# A helical minibinder for a GIY-YIG domain protein

The target is a GIY-YIG domain-containing protein from Spirosomataceae, possibly a single domain of a longer chain.

Target sequence: MSMKHYVYILYSSSILKYYIGESAFPVERLIEHNEGRRQKAFTKQTSDWQTFLLIECDNRAKALKIEKKIKSMKSTKYIQNLKKYPEMVDKLQLL

Starting binder, 84 residues: DEEEDEEEIRSLFRSLLRFARYKGSRRFEKRLRNISKRYDFSKMSKSEYKAVLQEFIDALKKEFSDSVAISIIKLLERFLRRLQ

Folding the sequences together gives this model.
Amino acid sequence: MSMKHYVYILYSSSILKYYIGESAFPVERLIEHNEGRRQKAFTKQTSDWQTFLLIECDNRAKALKIEKKIKSMKSTKYIQNLKKYPEMVDKLQLL
Amino acid sequence: DEEEDEEEIRSLFRSLLRFARYKGSRRFEKRLRNISKRYDFSKMSKSEYKAVLQEFIDALKKEFSDSVAISIIKLLERFLRRLQ
Repeated sequence: MSMKHYVYILYSSSILKYYIGESAFPVERLIEHNEGRRQKAFTKQTSDWQTFLLIECDNRAKALKIEKKIKSMKSTKYIQNLKKYPEMVDKLQLL
Repeated sequence: DEEEDEEEIRSLFRSLLRFARYKGSRRFEKRLRNISKRYDFSKMSKSEYKAVLQEFIDALKKEFSDSVAISIIKLLERFLRRLQ
């Protein structure tokens, strides 16, 4: 019924940075970030962005809440743990 | 949902064409356009949707081996598995 939405976390090994975003179309968004077509300059720093983690959400509102929560932690260790411990992602779905 | 699948495949096709232009690969663009000639993206069965995703994956694998292309391939393979 409702369109799925995703929180995506990208990683660049050339600059050792993570990027967090949301989209209904995460493949298209990955391509855009690597092209450098996104207005925000952060991902334009490099063109080796790879998907680190993809979190499927029931709708955009949930994806926005989860994106904001992950960004608010300001912690690369937290991001790494989201991949290691699926129960942490499950907890985020309860927001 | 057929409407979500149709929108997803059209959005994906447009994005892959942009990727082809960004990479400067006329050969990849030609592969994509040949795929689009064999299907009607506005009217696709589930099996046709799976077939198109597999054709996009195969075309990417034939043309590219860099880490970004591999990430695109892995995402598409994940979506294909979801449809099983």

The site spans a target helix carrying Pro26, Val27, Glu28 and Ile31, neighbouring strand residues including Tyr6, Gln50, Thr51, Leu54 and Glu56, and nearby loops. The binder meets it with helices 1 and 4.

All structures and outcomes here are computed predictions, not laboratory measurements. Every replacement is in the binder, and each variant is compared with the parent sequence, meaning the best design so far.

## Around target Val27 and the neighbouring strands

What follows from combining Ser11Asn in helix 1 with Leu75Ile in helix 4? Predicted binding is stronger, and this variant becomes the parent sequence. Asn11 keeps serine's contact with target Phe25 and hydrogen bond to Glu28, and also packs against Glu28. Leu75 lay against target Val27 and Thr51, whereas Ile75 meets Pro26, Val27 and Leu54. Its branched shape may suit this hydrophobic patch, though either replacement could supply the gain.

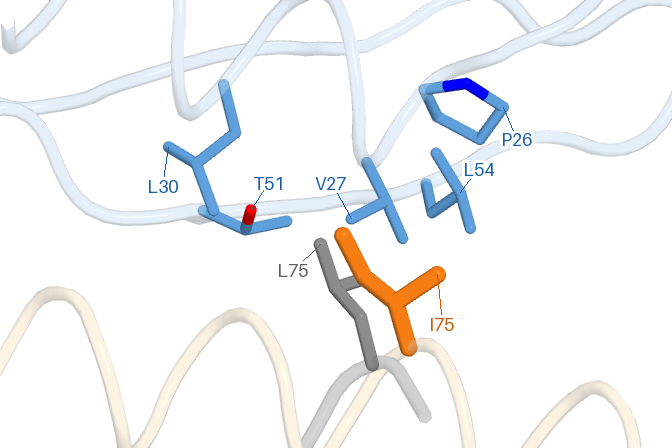
Leu75Ile beside target Pro26, Val27, Leu30, Thr51 and Leu54, with the old side chain gray, the new one orange and target residues blue. The close-ups each come from a single predicted structure, whose polar contacts are dashed; the text follows the consensus of the predictions, so the two can differ.

How does Tyr22Leu fare together with Ile72Phe? The pair is predicted to impair binding severely, and no reliable bound structure emerges. Tyr22, in helix 1, touches target Glu35 and hydrogen-bonds to the backbone of Asn34, a bond leucine's side chain cannot make. Ile72, in helix 4, rests on target Val27 and Ile31, where a ring may be too bulky. Neither is carried forward.

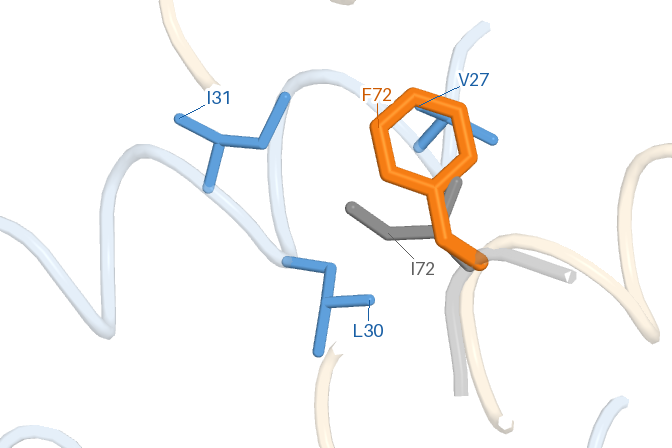
Ile72Phe near target Val27, Leu30 and Ile31.

What does Arg82Asn do at the end of helix 4? Predicted binding is essentially unchanged, so the parent sequence stays. Arginine's salt bridge with target Glu56 gives way to a hydrogen bond with the same residue, suggesting that a neutral polar group can serve here.

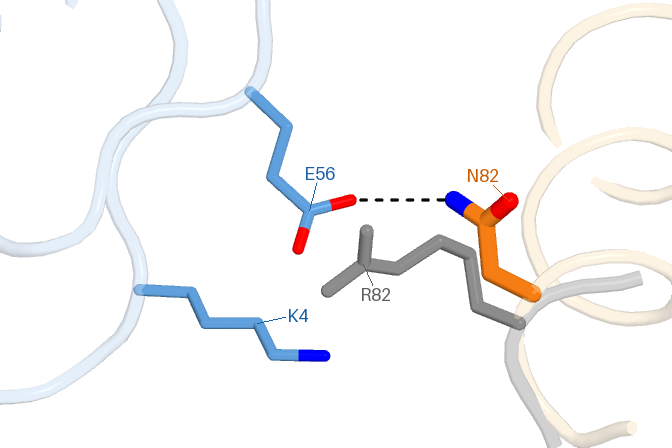
Arg82Asn with target Lys4 and Glu56.

What happens when helix 4 takes Val68Ile, Ile72Thr and Ile75Val? The modelled interface deteriorates sharply, with no dependable placement of the binder, and the variant is dropped. In the parent sequence, Val68 touches target Asn34 while the two isoleucines cover the patch around Val27. Threonine and valine are shorter, and threonine is polar, so thinner hydrophobic packing is a plausible cause. The extra bulk at 68 could also matter.

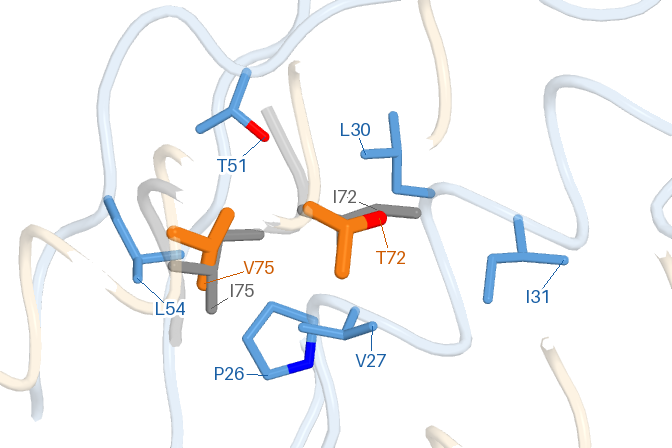
Ile75Val and Ile72Thr by target Pro26, Val27, Leu30, Ile31, Thr51 and Leu54.

What is the effect of Leu12Val with Ile75Glu? Predicted binding is far weaker, the binder's position becomes uncertain, and the parent sequence stands. Both original residues touch target Val27, with Leu12 reaching it from helix 1. Valine shortens that reach, while glutamate would put a charge against target Pro26, Val27 and Leu54. Burying that charge is probably costly, although it is not tested alone.

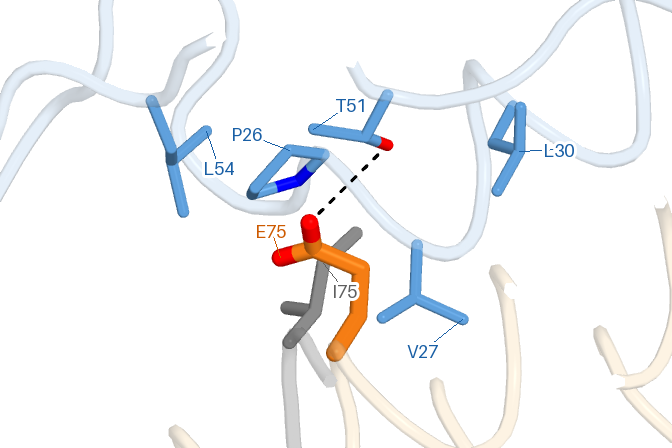
Ile75Glu among target Pro26, Val27, Leu30, Thr51 and Leu54.

## The near end of helix 4 and the binder's N-terminus

How does the interface respond to Ser67Pro? This replacement is predicted to improve binding and joins the parent sequence. Serine only grazes target Asp48 and Gln50, and proline only grazes Gln50, so contacts do not explain the gain. Proline often fits the first turn of a helix and may steady the start of helix 4.

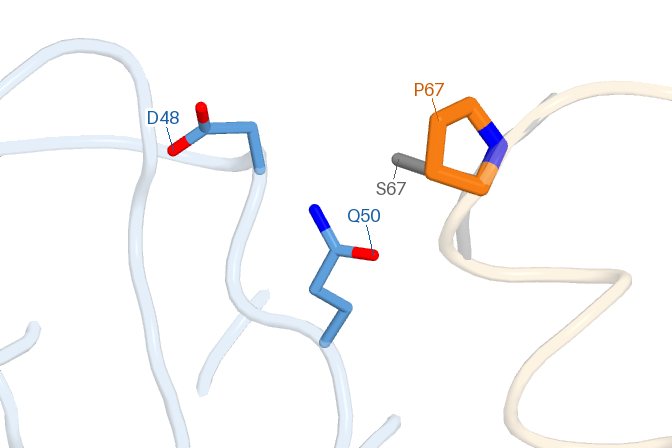
Ser67Pro next to target Asp48 and Gln50.

What comes of Phe19Met, Val68Ile and Ile72Trp together? The modelled interface deteriorates greatly, leaving no trustworthy pose, and the variant is set aside. Binder Phe19 and Ile72 both rest on target Ile31, while Val68 meets Asn34 and Asp48. Exchanging a rigid ring for a flexible chain and enlarging the other residues may spoil the fit, but their separate effects are unknown.

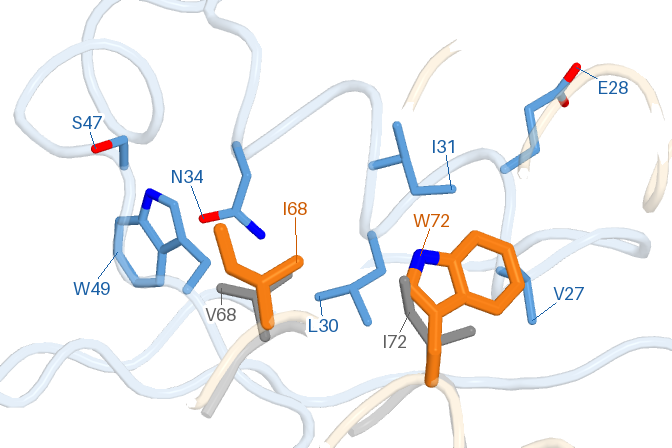
Val68Ile and Ile72Trp laid onto the parent's pose, near target Val27, Leu30, Ile31, Asn34 and Trp49.

How do Glu4Asp and Ile72Leu behave as a pair? Predicted binding is much weaker, again without a settled pose, and the pair is not kept. Glu4, early in helix 1, touches target Ser2 and Met3 and hydrogen-bonds to the Met3 backbone, which the shorter aspartate might not reach. Leucine matches isoleucine in size but branches farther from the backbone, and so may sit differently on target Ile31.

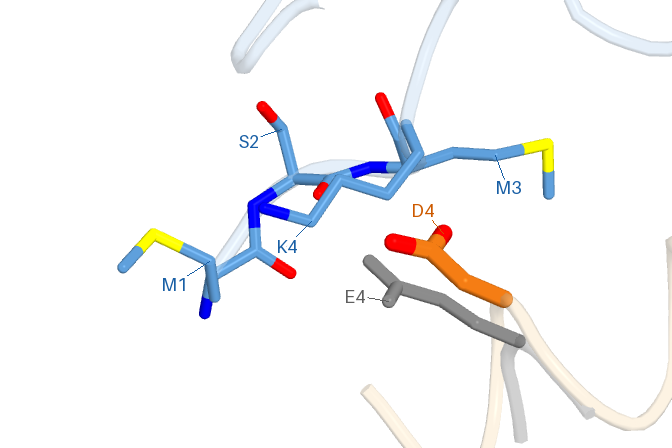
Glu4Asp laid onto the parent's pose, beside target Met1, Ser2, Met3 and Lys4.

What about Glu4Asp with Glu7Leu and Arg82Glu? The combination is predicted to impair binding heavily, so the parent sequence remains. Asp4 merely brushes target Met1 and Met3, and Leu7 loses glutamate's packing against Met3 and Phe25. Glu82 gives up arginine's hydrogen bond to target Tyr6 and brings a negative charge near Glu56, a likely source of repulsion. Binder Asn11 and Arg18 also lose their polar links to target Glu28 and Glu32, respectively, so the damage is spread across both helices.

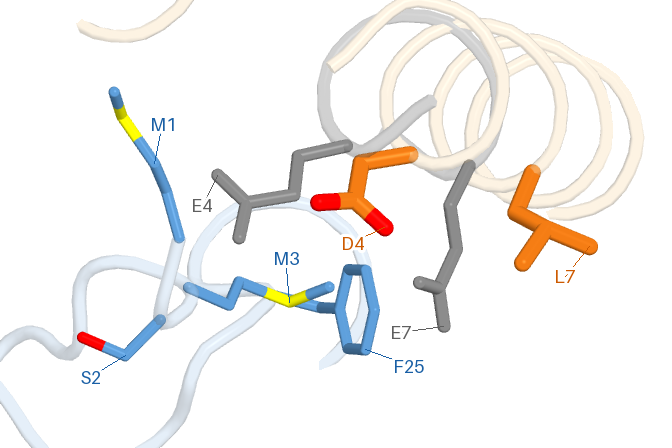
Glu4Asp and Glu7Leu with target Met1, Ser2, Met3 and Phe25.

And if Glu4Asp is accompanied by Asp1Ser and Ser71Gly? The modelled interface improves, and all three enter the parent sequence. Ser1 lightly touches target Met1, where aspartate had no stable contact, and Asp4 retains packing on Met3 without the hydrogen bond. Gly71 gives up serine's contact with target Gln50 but bonds to Thr51 through its own backbone.

Removing that side chain may let helix 4 settle closer: binder Pro67, Ile70 and Ile72 gain contacts with target Asp48, Gln50 and Val27, respectively, although Asn11 and Arg78 lose hydrogen bonds. No single replacement can be credited. Since Asp4 is tolerated here, Ile72Leu becomes the likelier cause of the earlier pair's decline.

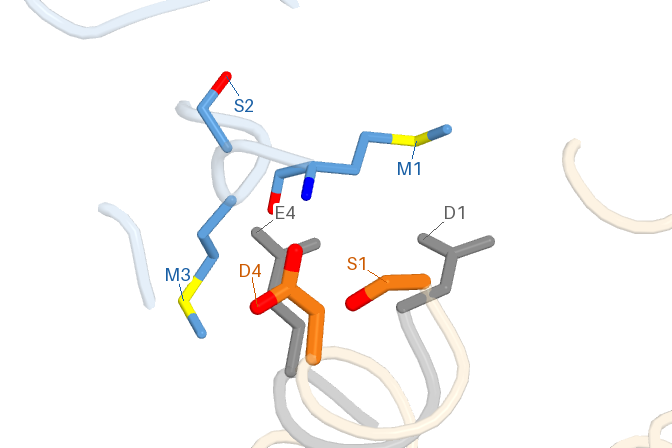
Glu4Asp and Asp1Ser near target Met1, Ser2 and Met3.

## The far end of helix 4

How does Arg82Asn fare in this updated parent sequence? Predicted binding stays about level, and arginine is retained. Its hydrogen bond to target Tyr6 and packing on Glu56 are exchanged for a hydrogen bond to Glu56. Nearby, binder Arg78 trades a salt bridge with Glu56 for a bond to the target Leu54 backbone. These polar arrangements appear roughly interchangeable.

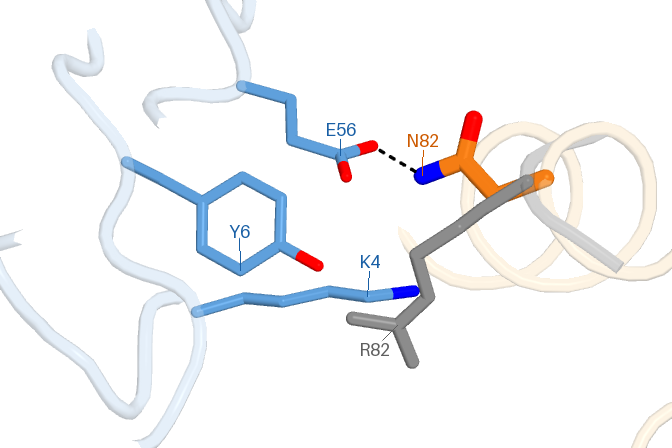
Arg82Asn beside target Lys4, Tyr6 and Glu56.

What do Leu76Gln and Phe79Leu do together? Predicted binding is far weaker, and both are discarded. Position 76 has only a glancing contact with target Val27 either way. Phe79 spans target Tyr6 and Pro26, but leucine reaches only Tyr6, and binder Ile75 and Pro67 lose their contacts with target Leu54 and Asp48. The ring may help seat the helix, though a polar residue at 76 could also disturb the binder's own packing.

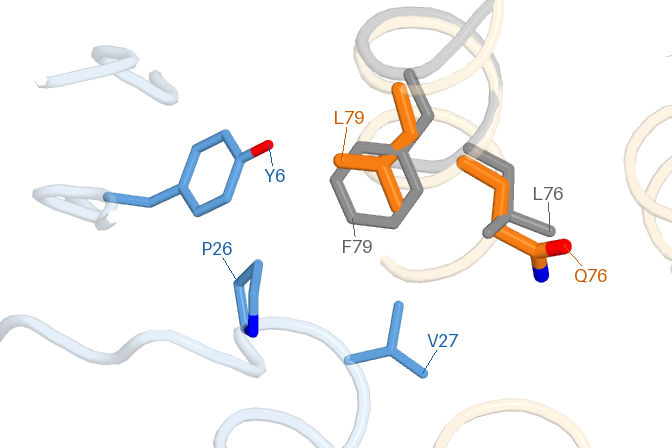
Phe79Leu and Leu76Gln with target Tyr6, Pro26 and Val27.

What results from Lys50Val with Arg78Val? The pair is predicted to improve binding and becomes part of the parent sequence. Binder position 50, in helix 3, makes no lasting target contact before or after. Val78 keeps arginine's packing on target Leu54 without the salt bridge to Glu56. Elsewhere, binder Glu8 gains a hydrogen bond to target Tyr6, and binder Arg18 no longer lies near the like-charged target Arg37. A compact nonpolar group may suit Leu54, but the gain cannot be assigned to it alone.

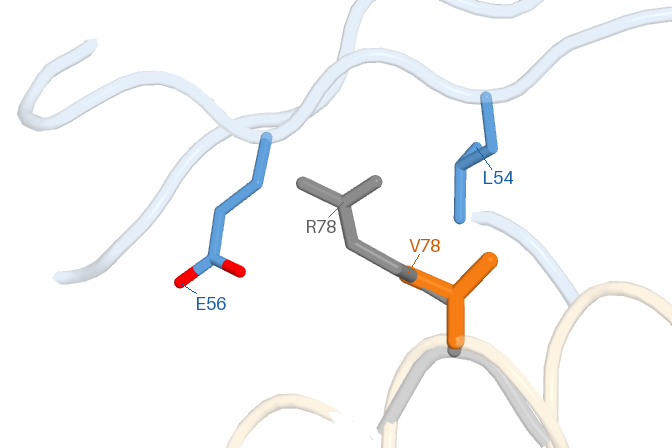
Arg78Val by target Leu54 and Glu56.

## Helix 1 and the central patch

What does the charge reversal Glu7Lys do? The modelled interface is of much the same quality, and the parent sequence is kept. Lysine still packs on target Met3 but leaves Phe25. Binder Asn11 gains packing on target Glu28, while binder Glu8 loses its bond to Tyr6. The sign of the charge at 7 seems to matter little.

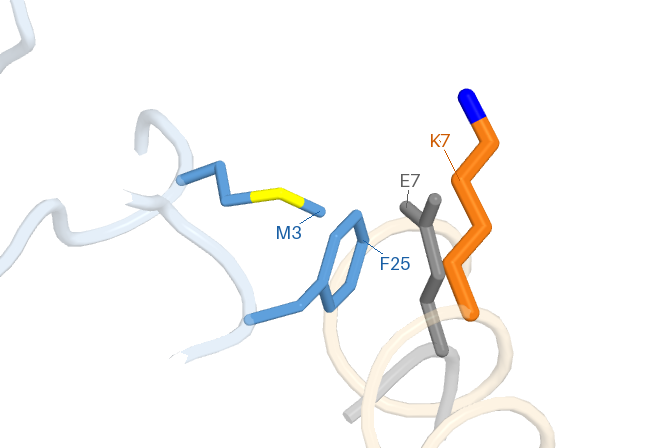
Glu7Lys near target Met3 and Phe25.

How does Leu12Ile compare? Predicted binding hardly shifts, and leucine stays. Isoleucine has no persistent contact with target Val27, so leucine's contact there appears dispensable. This points toward Ile75Glu as the larger problem in the earlier variant containing Leu12Val, though valine itself is not isolated.

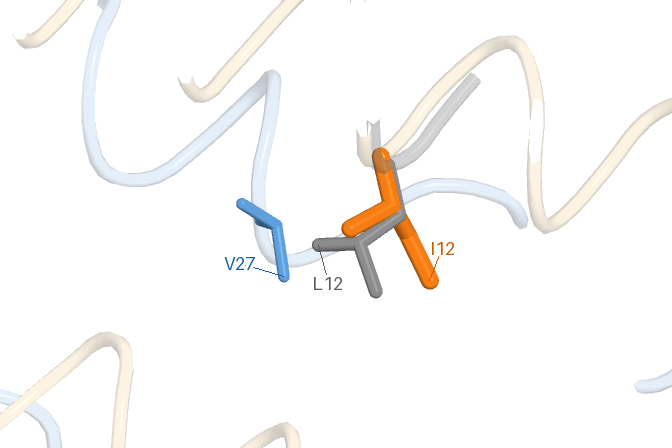
Leu12Ile beside target Val27.

What is the result of Pro67Tyr, Ile72Met and Arg82Asn together? The modelled interface deteriorates substantially, and the variant is not adopted. Tyr67 packs on target Gln50 instead of Asp48, while binder Ile70 loses Gln50 and binder Glu8 loses its bond to target Tyr6. Met72 touches target Leu30 as well as Val27 and Ile31, so wider contact is no guarantee of a better fit. Asn82 again bonds to target Glu56. Its earlier neutrality suggests that the cost lies at 67, 72 or both.

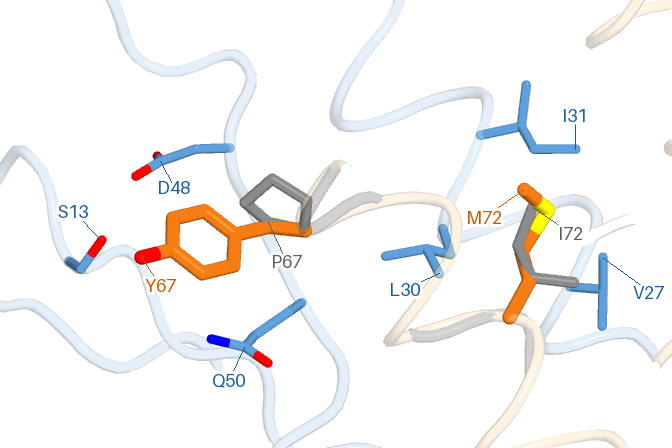
Ile72Met and Pro67Tyr with target Val27, Leu30, Ile31, Asp48 and Gln50.

## The whole interface

The best design carries Asp1Ser, Glu4Asp, Ser11Asn, Lys50Val, Ser67Pro, Ser71Gly, Leu75Ile and Arg78Val. Its interface is modelled with confidence, and its predicted binding is far stronger than that of the starting binder.

Final sequence: SEEDDEEEIRNLFRSLLRFARYKGSRRFEKRLRNISKRYDFSKMSKSEYVAVLQEFIDALKKEFSDPVAIGIIKILEVFLRRLQ

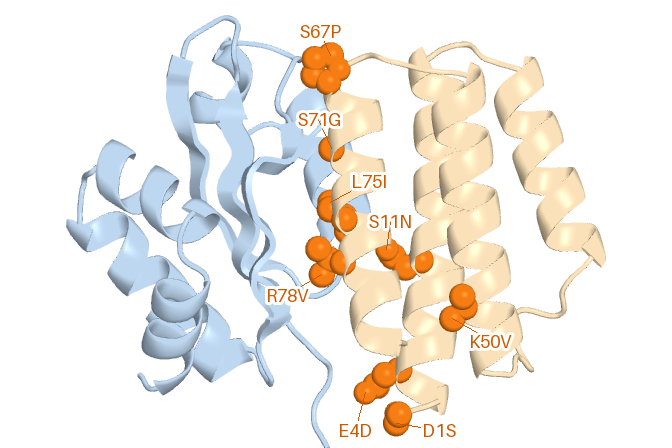
The final complex, with the target pale blue, the binder pale orange and side chains that differ from the start as orange spheres.

The predictions favor a hydrophobic centre: binder Ile72 and Phe19 on target Ile31, Ile72 and Ile75 on Val27, Ile75 and Val78 on Leu54, and Phe79 across Tyr6 and Pro26. Every variant that alters Ile72 fares much worse, though each also carries other replacements. Proline is favored at binder position 67, and Gly71 accommodates a backbone bond to target Thr51.

Around this centre, the favored design offers polar partners: binder Glu8 for target Tyr6, Asn11 for Glu28, Arg18 for Glu32 and Glu35, Tyr22 for the Asn34 backbone, and Lys74 for Gln50 and Thr51. Binder position 82 accepts arginine or asparagine, 7 accepts glutamate or lysine, and 12 accepts leucine or isoleucine. On the evidence of combined replacements, the predictions argue against reshaping Ile72, shrinking or charging Ile75, removing the ring at 79, or placing an acid at 82 beside target Glu56.